Changing a minibinder against green algal ATP23

The target is the mitochondrial inner membrane protease ATP23 from Chlorophyta.

Target sequence: MSASSSSPSASASASGADASASGPTPVPASFRRCEQWVEKSMASPVVRFLREKLAEAGCSVEPHPERAPFFHVRHCDQSVAGGFVPTEGVVVCHNHLTSKEEVEHALAHELIHAYDHCRAKNLDWTDCKHHACSEVRAAALSGDCSWKQELLRGRMGLSAQFRSCVRRRAVLSCELNPNCGSTVGARRAVDAVFEKCIADTDPFDRLP

Starting minibinder: MKKKKIKLPQDDNDKVITKEEQIEKIKKRLKKLVKEYKKDGGKDEKLKKEIYFIDELFGGKELNLLE

Predicted starting complex, target first:
């Protein structure tokens, strides 16, 4: 799973565990809610656009009878909203997501990772700078750092807060990558790639 | 605006391997790290962190083999 966890861990609610789970193999209500939110989010403009661009790039994520599903709802032990698994697709973590808006942003975030994976032949997810670049792009393009989201987090100074949010979330994700060495290493890698990667809005024409 | 003096990290054309080959190399590295971790008696925290990170790249499935 790509270390795209910075967004969810920073904003993850306290235990949102659904008390309706019971019996040896019950499907938690949070799982069913997350499945419904994922389904609804497929119609959202950003998620639909990214799916279209993945298809255009040769890496369609659309349902197909001969391919395994690309989107997965799972219980995740780590406090993350989801991840991009290069061999499996996008995972969203139902036990850490509490709204459709959070699911939509998580999907967009992970689809940016999928797009980077598709378009870049030499992207190595264990490389700290490669990972950092995709985390900067995902945080910037997913909608999670929009001015509205920053106001809900109590942050002022709209354009400065956007860039600060992107940097902060990219660093949090890269801290999970041991090849960054440390928090200091993660910060250095993010800073080294920040201006180039935030300026690269592909497949969008500009920052949302 | 895009910088033109420095390639994006993912634009490194010096590495000519397929995504399938890259993924296989990482899977082999994970299996090797798990062997080393078990041989050490599960005490090397740096090794444990690398194992968990790589396991997450494969959906967390390989970690069950440690237990």
């Amino acid at each position: 799973m790509s270390a795209s966890s910075s967004s969810p861990s920073a904003s993850a609610s306290a235990s949102g565990a659904d008390a309706s789970a019971s019996g040896p193999t019950p499907v938690p209500a949070s799982f069913r809610r997350c499945e419904q939110w994922v389904e609804k989010s497929m119609a959202s403009p950003v998620v639909r656009f990214l799916r279209e661009k993945l298809a255009e790039a040769g890496c369609s994520v659309e349902p197909h009878p001969e391919r395994a599903p690309f989107f997965h709802v799972r219980h995740c032990d780590q406090s993350v909203a989801g991840g991009f698994v290069p061999t499996e697709g996008v995972v969203v973590c139902h036990n850490h997501l509490t709204s459709k808006e959070e699911v939509e942003h998580a999907l967009a975030h992970e689809l940016i990772h999928a797009y980077d994976h598709c378009r870049a032949k030499n992207l190595d997810w264990t490389d700290c700078k490669h990972h950092a670049c995709s985390e900067v792009r995902a945080a910037a393009l997913s909608g999670d750092c929009s001015w509205k989201q920053e106001l809900l987090r109590g942050r002022m100074g709209l354009s400065a807060q956007f860039r600060s949010c992107v940097r902060r979330r990219a660093v949090l994700s890269c801290e999970l990558n041991p090849n960054c060495g440390s928090t200091v290493g993660a910060r250095r890698a993010v800073d080294a790639v920040f201006e180039k990667c935030i300026a690269d809005t592909d497949p969008f024409d500009r920052l949302p | 605006m895009k910088k033109k003096k420095i390639k994006l990290p993912q634009d490194d054309n010096d590495k000519v391997i397929t995504k399938e080959e890259q993924i296989e190399k990482i899977k082999k590295r994970l299996k090797k790290l798990v062997k080393e971790y078990k041989k050490d008696g599960g005490k090397d925290e740096k090794l444990k962190k690398e194992i968990y990170f790589i396991d997450e790249l494969f959906g967390g499935k390989e970690l069950n083999l440690l237990e």

All structures and outcomes here are computed predictions, with no measured affinities behind them.

What happens when the binder's Gly59 changes to Ile? Prediction: the mutant ranks worse than the starting design, which remains the baseline. Neither can be placed reliably on the target, so contacts cannot explain what the branched side chain does in this loop.

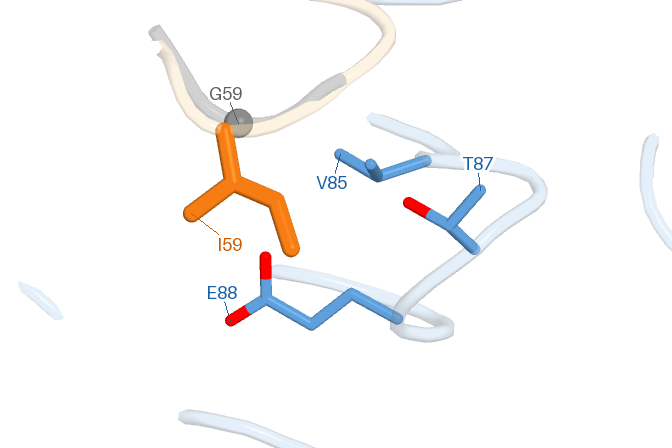
Gly59 to Ile near target Val85, Thr87 and Glu88, with the old binder overlaid on the new pose; close-ups show old side chains in gray, new ones in orange and target residues in blue. Throughout, dashed lines are the polar contacts of just the one model drawn; the description keeps to bonds found in a majority of the models.

What about Lys3 to Asn with Phe53 to Met? Prediction: the pair is harmful. It removes a charge near the binder's N-terminus and an aromatic ring from its second helix, but the binding mode stays uncertain and the cause is unknown.

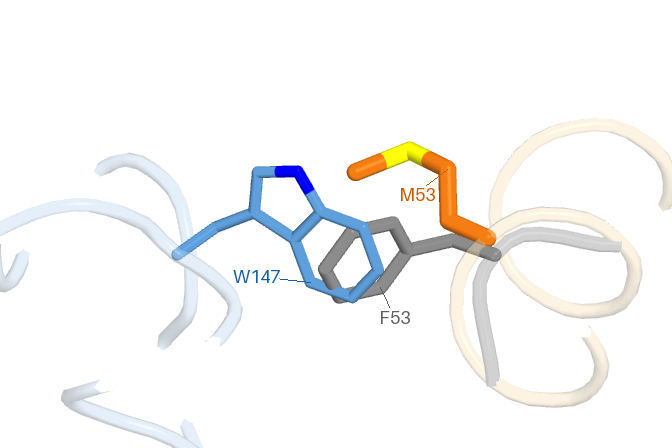
Phe53 to Met near target Trp147, with the old binder overlaid on the new pose.

How does Lys7 to Tyr fare alongside Gln22 to Asn? Prediction: binding is weaker. The binder gains a ring in its opening loop and a shorter amide in its first helix, still without a dependable placement to interpret.

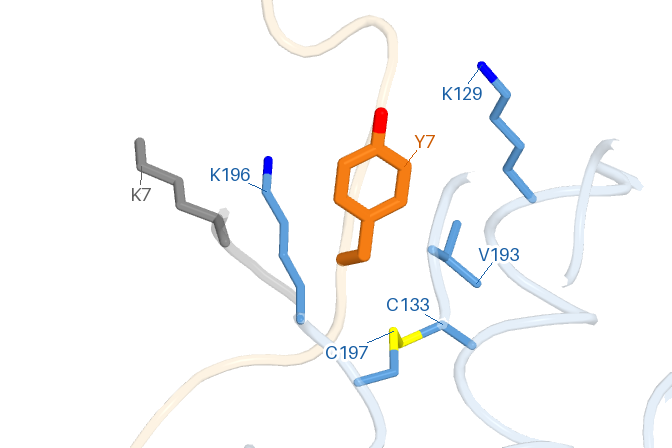
Lys7 to Tyr near target Lys129, Cys133, Val193 and Cys197, with the old binder overlaid on the new pose.

What do Ile6 to Phe and Asp55 to Leu do? Prediction: this mutant ranks worse, and the starting design stays. The added hydrophobic bulk, in the opening loop and second helix, leaves the binder's position unresolved.

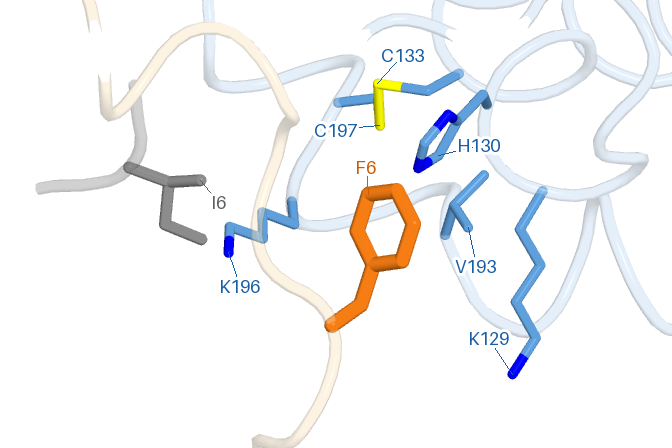
Ile6 to Phe near target His130, Cys133, Val193 and Lys196, with the old binder overlaid on the new pose.

What follows from Gln10 to Tyr and Val16 to Ile? Prediction: binding is improved, and this becomes the baseline. A credible complex now appears. In the binder's opening loop, Tyr10 nestles among the target's Ala120, Asn122, Leu123, His130 and Cys133, while Ile16 rests against target Lys121. A broad, rigid ring plausibly fills that site better than a flexible glutamine, though the two changes share the credit.

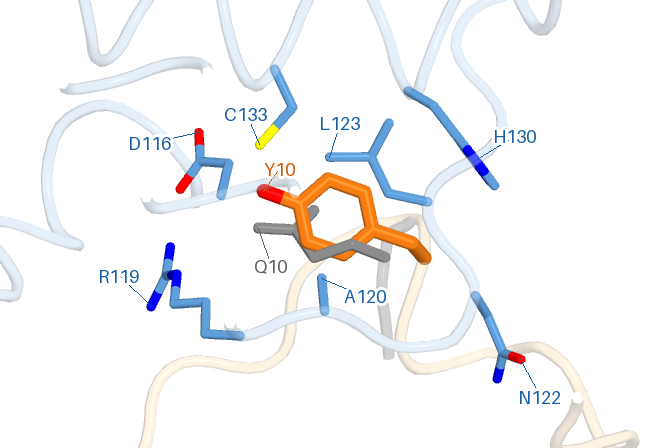
Gln10 to Tyr among target Asp116, Ala120, Asn122, Leu123, His130 and Cys133.

Does Glu50 to Asp make a difference? Prediction: the change is harmful. Glu50, in the second helix, only grazes target Pro178 and Asn179, yet the mutant loses its reliable placement. Such light contact explains little; aspartate's poorer fit to helices may matter.

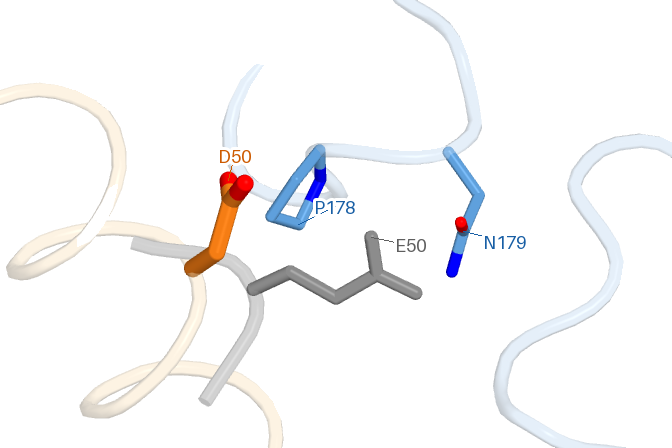
Glu50 to Asp beside target Pro178 and Asn179.

What if Pro9 to Ser, Tyr10 to Val and Asn13 to Thr come together? Prediction: binding is much weaker, with no trustworthy complex. In the baseline, Pro9 lies against target Cys133, Val193 and Cys197, Tyr10 fills the neighboring site, and Asn13 touches target Asn122. Serine is more flexible and polar than proline, and valine is far smaller than tyrosine, so the loop probably loses both shape and buried surface.

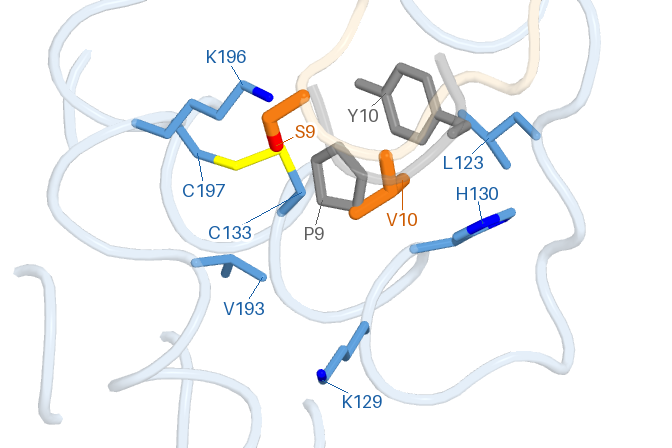
Tyr10 to Val and Pro9 to Ser near target Leu123, His130, Cys133, Val193 and Cys197.

How about Tyr10 to Phe, Glu50 to Trp and Leu57 to Arg? Prediction: the mutant ranks far worse and can no longer be positioned with confidence. Phe10 keeps the ring but lacks the hydroxyl, and Trp50 adds bulk at the interface's edge. Arg57 puts a charge where leucine meets target Pro86 and Trp125, a likely mismatch, but any of the three could be responsible.

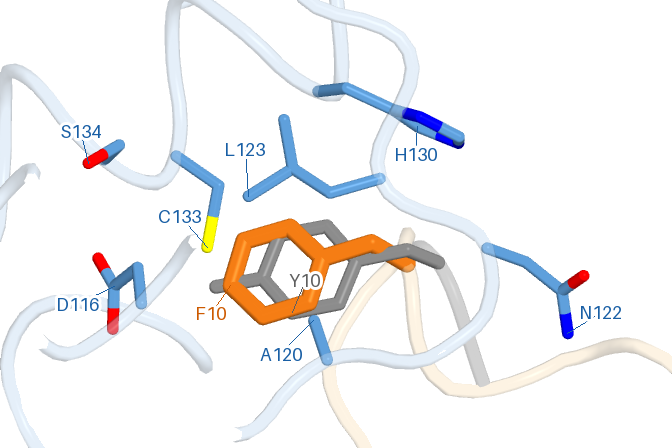
Tyr10 to Phe among target Asp116, Ala120, Leu123, His130 and Cys133.

What comes of Phe53 to Arg, Glu56 to Gln and Phe58 to Met? Prediction: binding is greatly reduced, and the placement becomes uncertain. All three sit in the second helix. Phe53 covers target Thr126, His131 and Leu176 through Pro178, Phe58 leans on target Thr87, and Glu56 merely brushes target Val85. Losing both rings, one of them to a charged group, seems the likeliest cost.

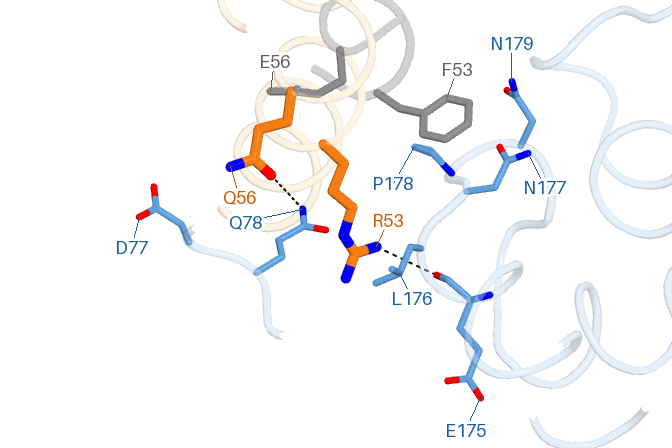
Phe53 to Arg and Glu56 to Gln near target Asp77, Gln78, Leu176, Asn177 and Pro178.

What is the effect of Lys19 to Pro, Gln22 to Arg and Ile26 to Leu in the first helix? Prediction: binding is much stronger, and all three carry forward. Before, Lys19 hydrogen-bonds to the target backbone at His117 and Ala120, and Gln22 does so at Lys121 and Leu123. Now Arg22 alone reaches the backbone of His117, Ala120 and Leu123. Its guanidinium group, with several hydrogen-bond donors, suits the carbonyls where a target helix ends.

Pro19 keeps contact with target His117 and may steady the start of its own helix, while Leu26, like Ile26, hardly reaches the target. Elsewhere, binder Tyr10 gains a hydrogen bond to target Asp116 and a backbone pairing with Asn122, and binder Arg29 loses its bond to target Asn179. Arg22 looks central, but it is not tested alone.

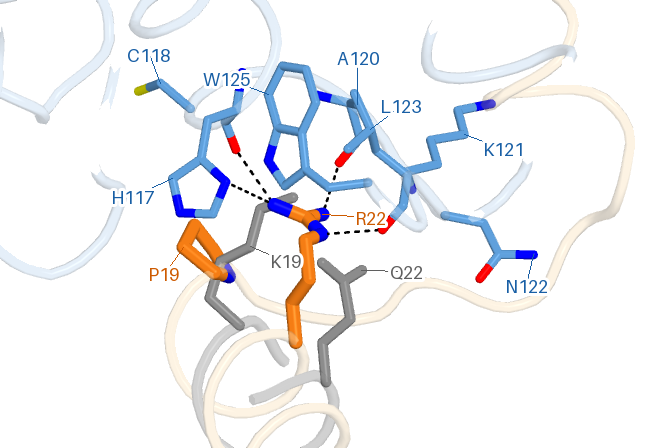
Gln22 to Arg and Lys19 to Pro beside target His117, Ala120, Lys121 and Leu123.

Where do Tyr10 to Trp and Asp11 to Leu lead? Prediction: the mutant ranks far worse. Trp10 occupies the same site and extends to target Ser134, but loses the hydrogen bond to Asp116. Leu11 still touches target Lys121 but cannot bond to its backbone, and binder Pro9 loses a backbone hydrogen bond to target His130. Extra bulk apparently cannot replace well-placed polar groups here.

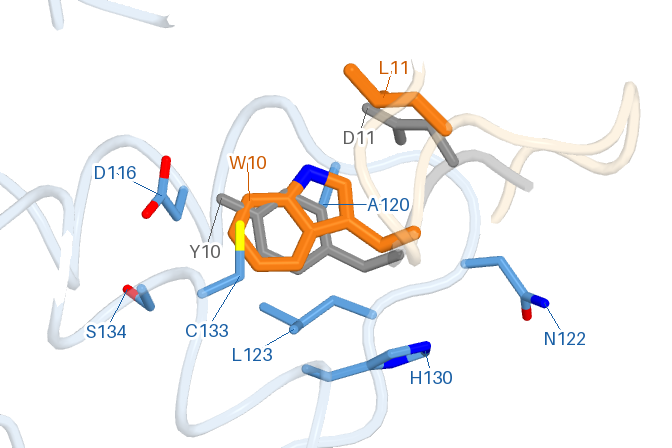
Tyr10 to Trp and Asp11 to Leu near target Asp116, Ala120, Asn122, His130 and Ser134.

What does Glu56 to Ser do by itself? Prediction: it is helpful, and joins the baseline. Either side chain only skims target Val85, so direct contact does not explain the gain. Farther away, binder Asp14 forms a salt bridge with target Lys121, and Arg22 settles against target Asn122. Removing a charge from this edge may let the binder sit a little differently.

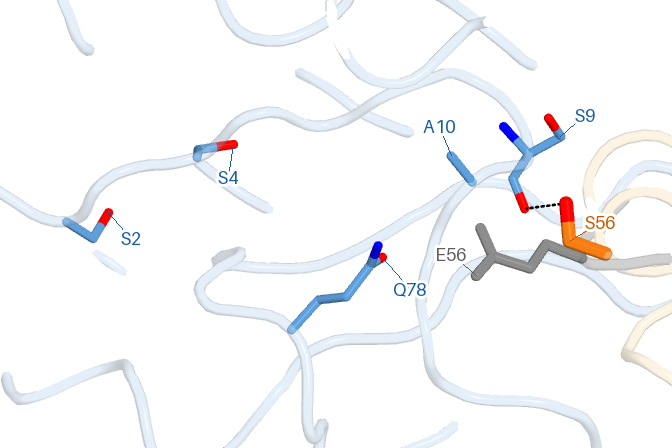
Glu56 to Ser near target Ser2, Ser4, Ser9, Ala10 and Gln78.

How do Asp11 to Arg, Arg22 to Phe and Arg29 to Phe play out? Prediction: binding is far weaker, and the model offers no firm arrangement. Phenylalanine can supply neither Arg22's bonds to the target backbone nor Arg29's bond to target Thr126. Arg11 also brings a positive charge next to target Lys121. Each is a plausible liability.

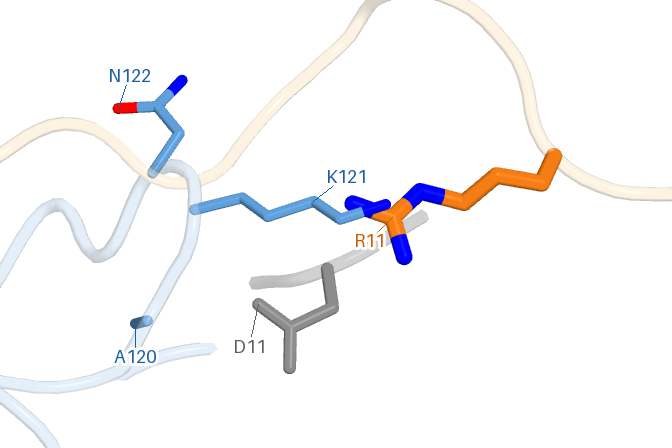
Asp11 to Arg near target Ala120, Lys121 and Asn122, with the mutant overlaid on the earlier design's pose.

What does Gly59 to Ile do in the current baseline? Prediction: it ranks worse, as it does in the starting design. Isoleucine turns glycine's faint contact with target Val85 and Glu88 into real packing, and binder Lys3 and Asn13 gain polar contacts. However, Leu57 leaves target Trp125 and Arg22 leaves target Asn122. The loop may need glycine's backbone freedom to seat its neighbors.

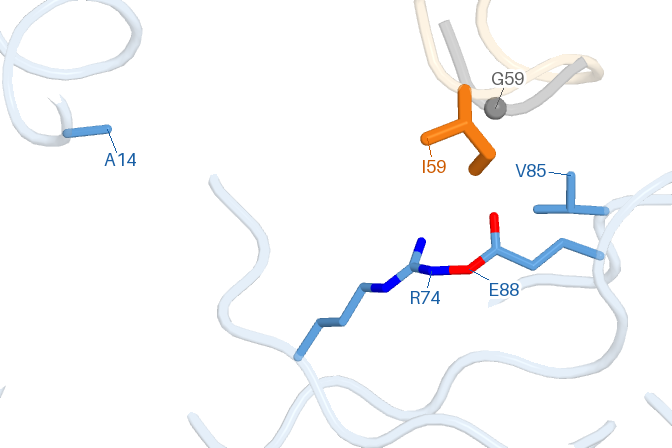
Gly59 to Ile near target Ala14, Arg74, Val85 and Glu88.

And Pro9 to Phe? Prediction: binding is reduced. The binder shifts, and Phe9 abandons proline's spot by target Val193 and Cys197 for the site Tyr10 holds in the baseline, among Asp116, Leu123 and His130. Binder Leu8 moves from target Asp200 to Val193, Tyr10 no longer presses against Asp116, and Ile6 loses target Lys196. A second ring seems to compete for the aromatic site, pulling the loop out of register.

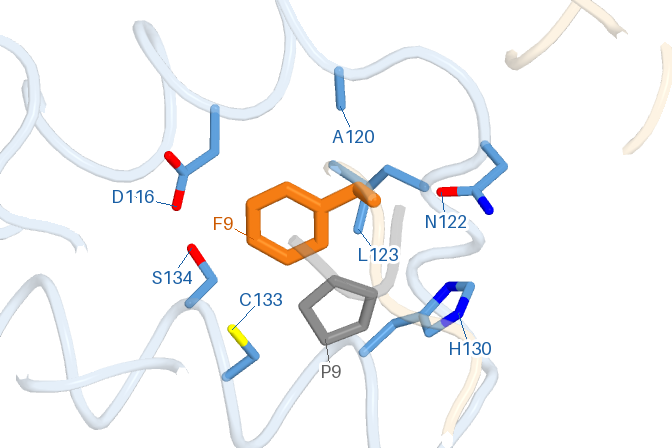
Pro9 to Phe among target Asp116, Ala120, Leu123, His130 and Cys133, with the old binder overlaid on the new pose.

Does Lys15 to Glu matter? Prediction: binding is essentially unchanged, and the baseline keeps lysine. Both residues have only glancing contact with target Lys121 and Asn122, so this loop position is probably too exposed for a charge reversal to count.

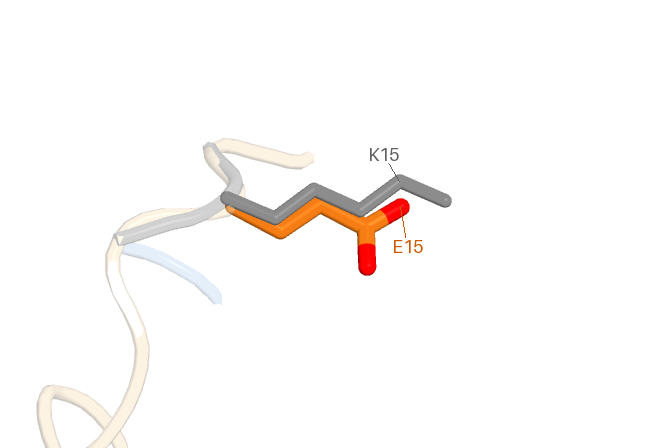
Lys15 to Glu, with no target residue close enough to draw.

What about Asp11 to Asn with Ile23 to Met? Prediction: this mutant ranks better and becomes the baseline. Asn11 preserves aspartate's hydrogen bond to the backbone of target Lys121. In the first helix, Ile23 touches only target Thr87, whereas the longer, more flexible Met23 also reaches Pro86 and His117. That wider coverage may explain the gain, though Asn11 could contribute. The gain comes despite losing binder Asp14's salt bridge to Lys121.

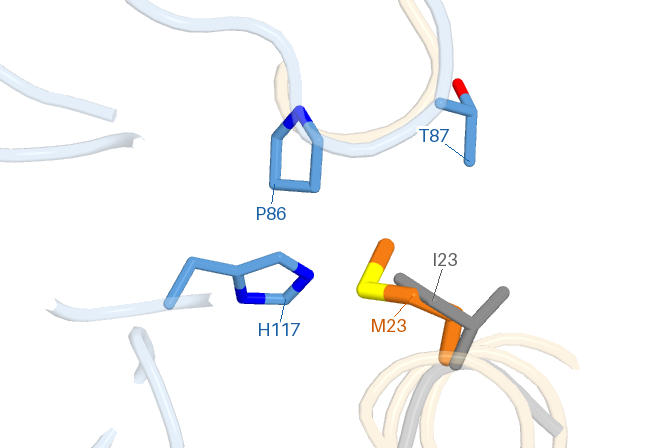
Ile23 to Met beside target Pro86, Thr87 and His117.

What happens with Arg22 to Gln and Met23 to Lys? Prediction: the pair is very harmful. Gln22 makes none of arginine's backbone hydrogen bonds and rests on target Asp124 instead, while Lys23 retains only target Thr87. Binder Pro9 and Asn11 also lose packing, and Arg29's restored bond to target Asn179 does not compensate. The first helix appears to lose polar and nonpolar support together.

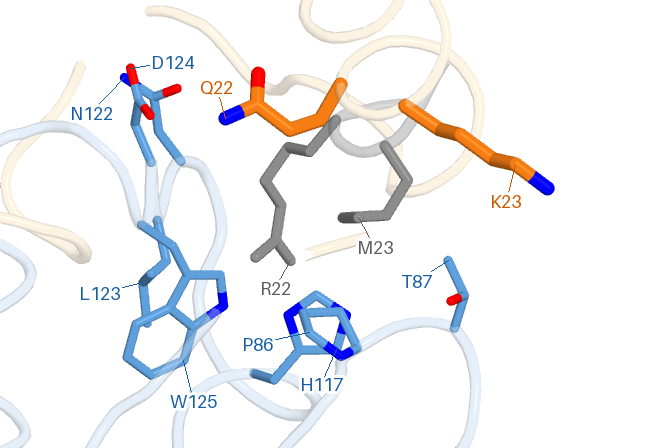
Arg22 to Gln and Met23 to Lys near target Pro86, Thr87, His117, Leu123 and Asp124.

The best design carries Gln10 to Tyr, Asp11 to Asn, Val16 to Ile, Lys19 to Pro, Gln22 to Arg, Ile23 to Met, Ile26 to Leu and Glu56 to Ser. It ranks far better than the start, with a confidently predicted interface.

Final minibinder: MKKKKIKLPYNDNDKIITPEERMEKLKKRLKKLVKEYKKDGGKDEKLKKEIYFIDSLFGGKELNLLE

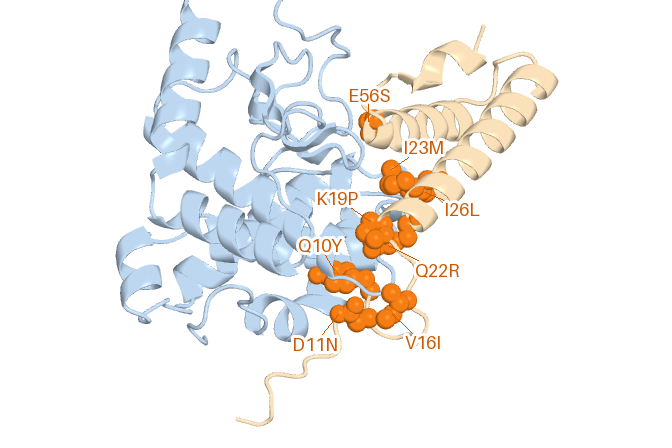
The final complex, with the target in pale blue, the binder in pale orange and side chains that differ from the start as orange spheres.

So what does this target want? In the binder's opening loop, the predictions favor Tyr10, with its ring between target Leu123, His130 and Cys133 and a hydrogen bond to Asp116. They favor compact Pro9 against target Val193 and Cys197, and a small polar residue at 11 that can bond to the backbone of target Lys121. Binder Ile6 and Leu8 extend the contact toward target Asp200.

In the first helix, the predictions favor Arg22 for the target backbone at His117, Ala120 and Leu123, flanked by nonpolar Pro19 and Met23, with Arg29 bonding to target Thr126. In the second, they favor hydrophobic side chains: Phe53 by target Pro178, Leu57 by Trp125 and Phe58 by Thr87. Serine is preferred to glutamate at binder position 56, while 15 accepts either charge.

Single changes argue against Phe9, Asp50 and Ile59 in the binder. Less directly, since they come in combination, the predictions also discourage replacing Tyr10 or Arg22 and placing positive charges at binder positions 11, 23, 53 or 57.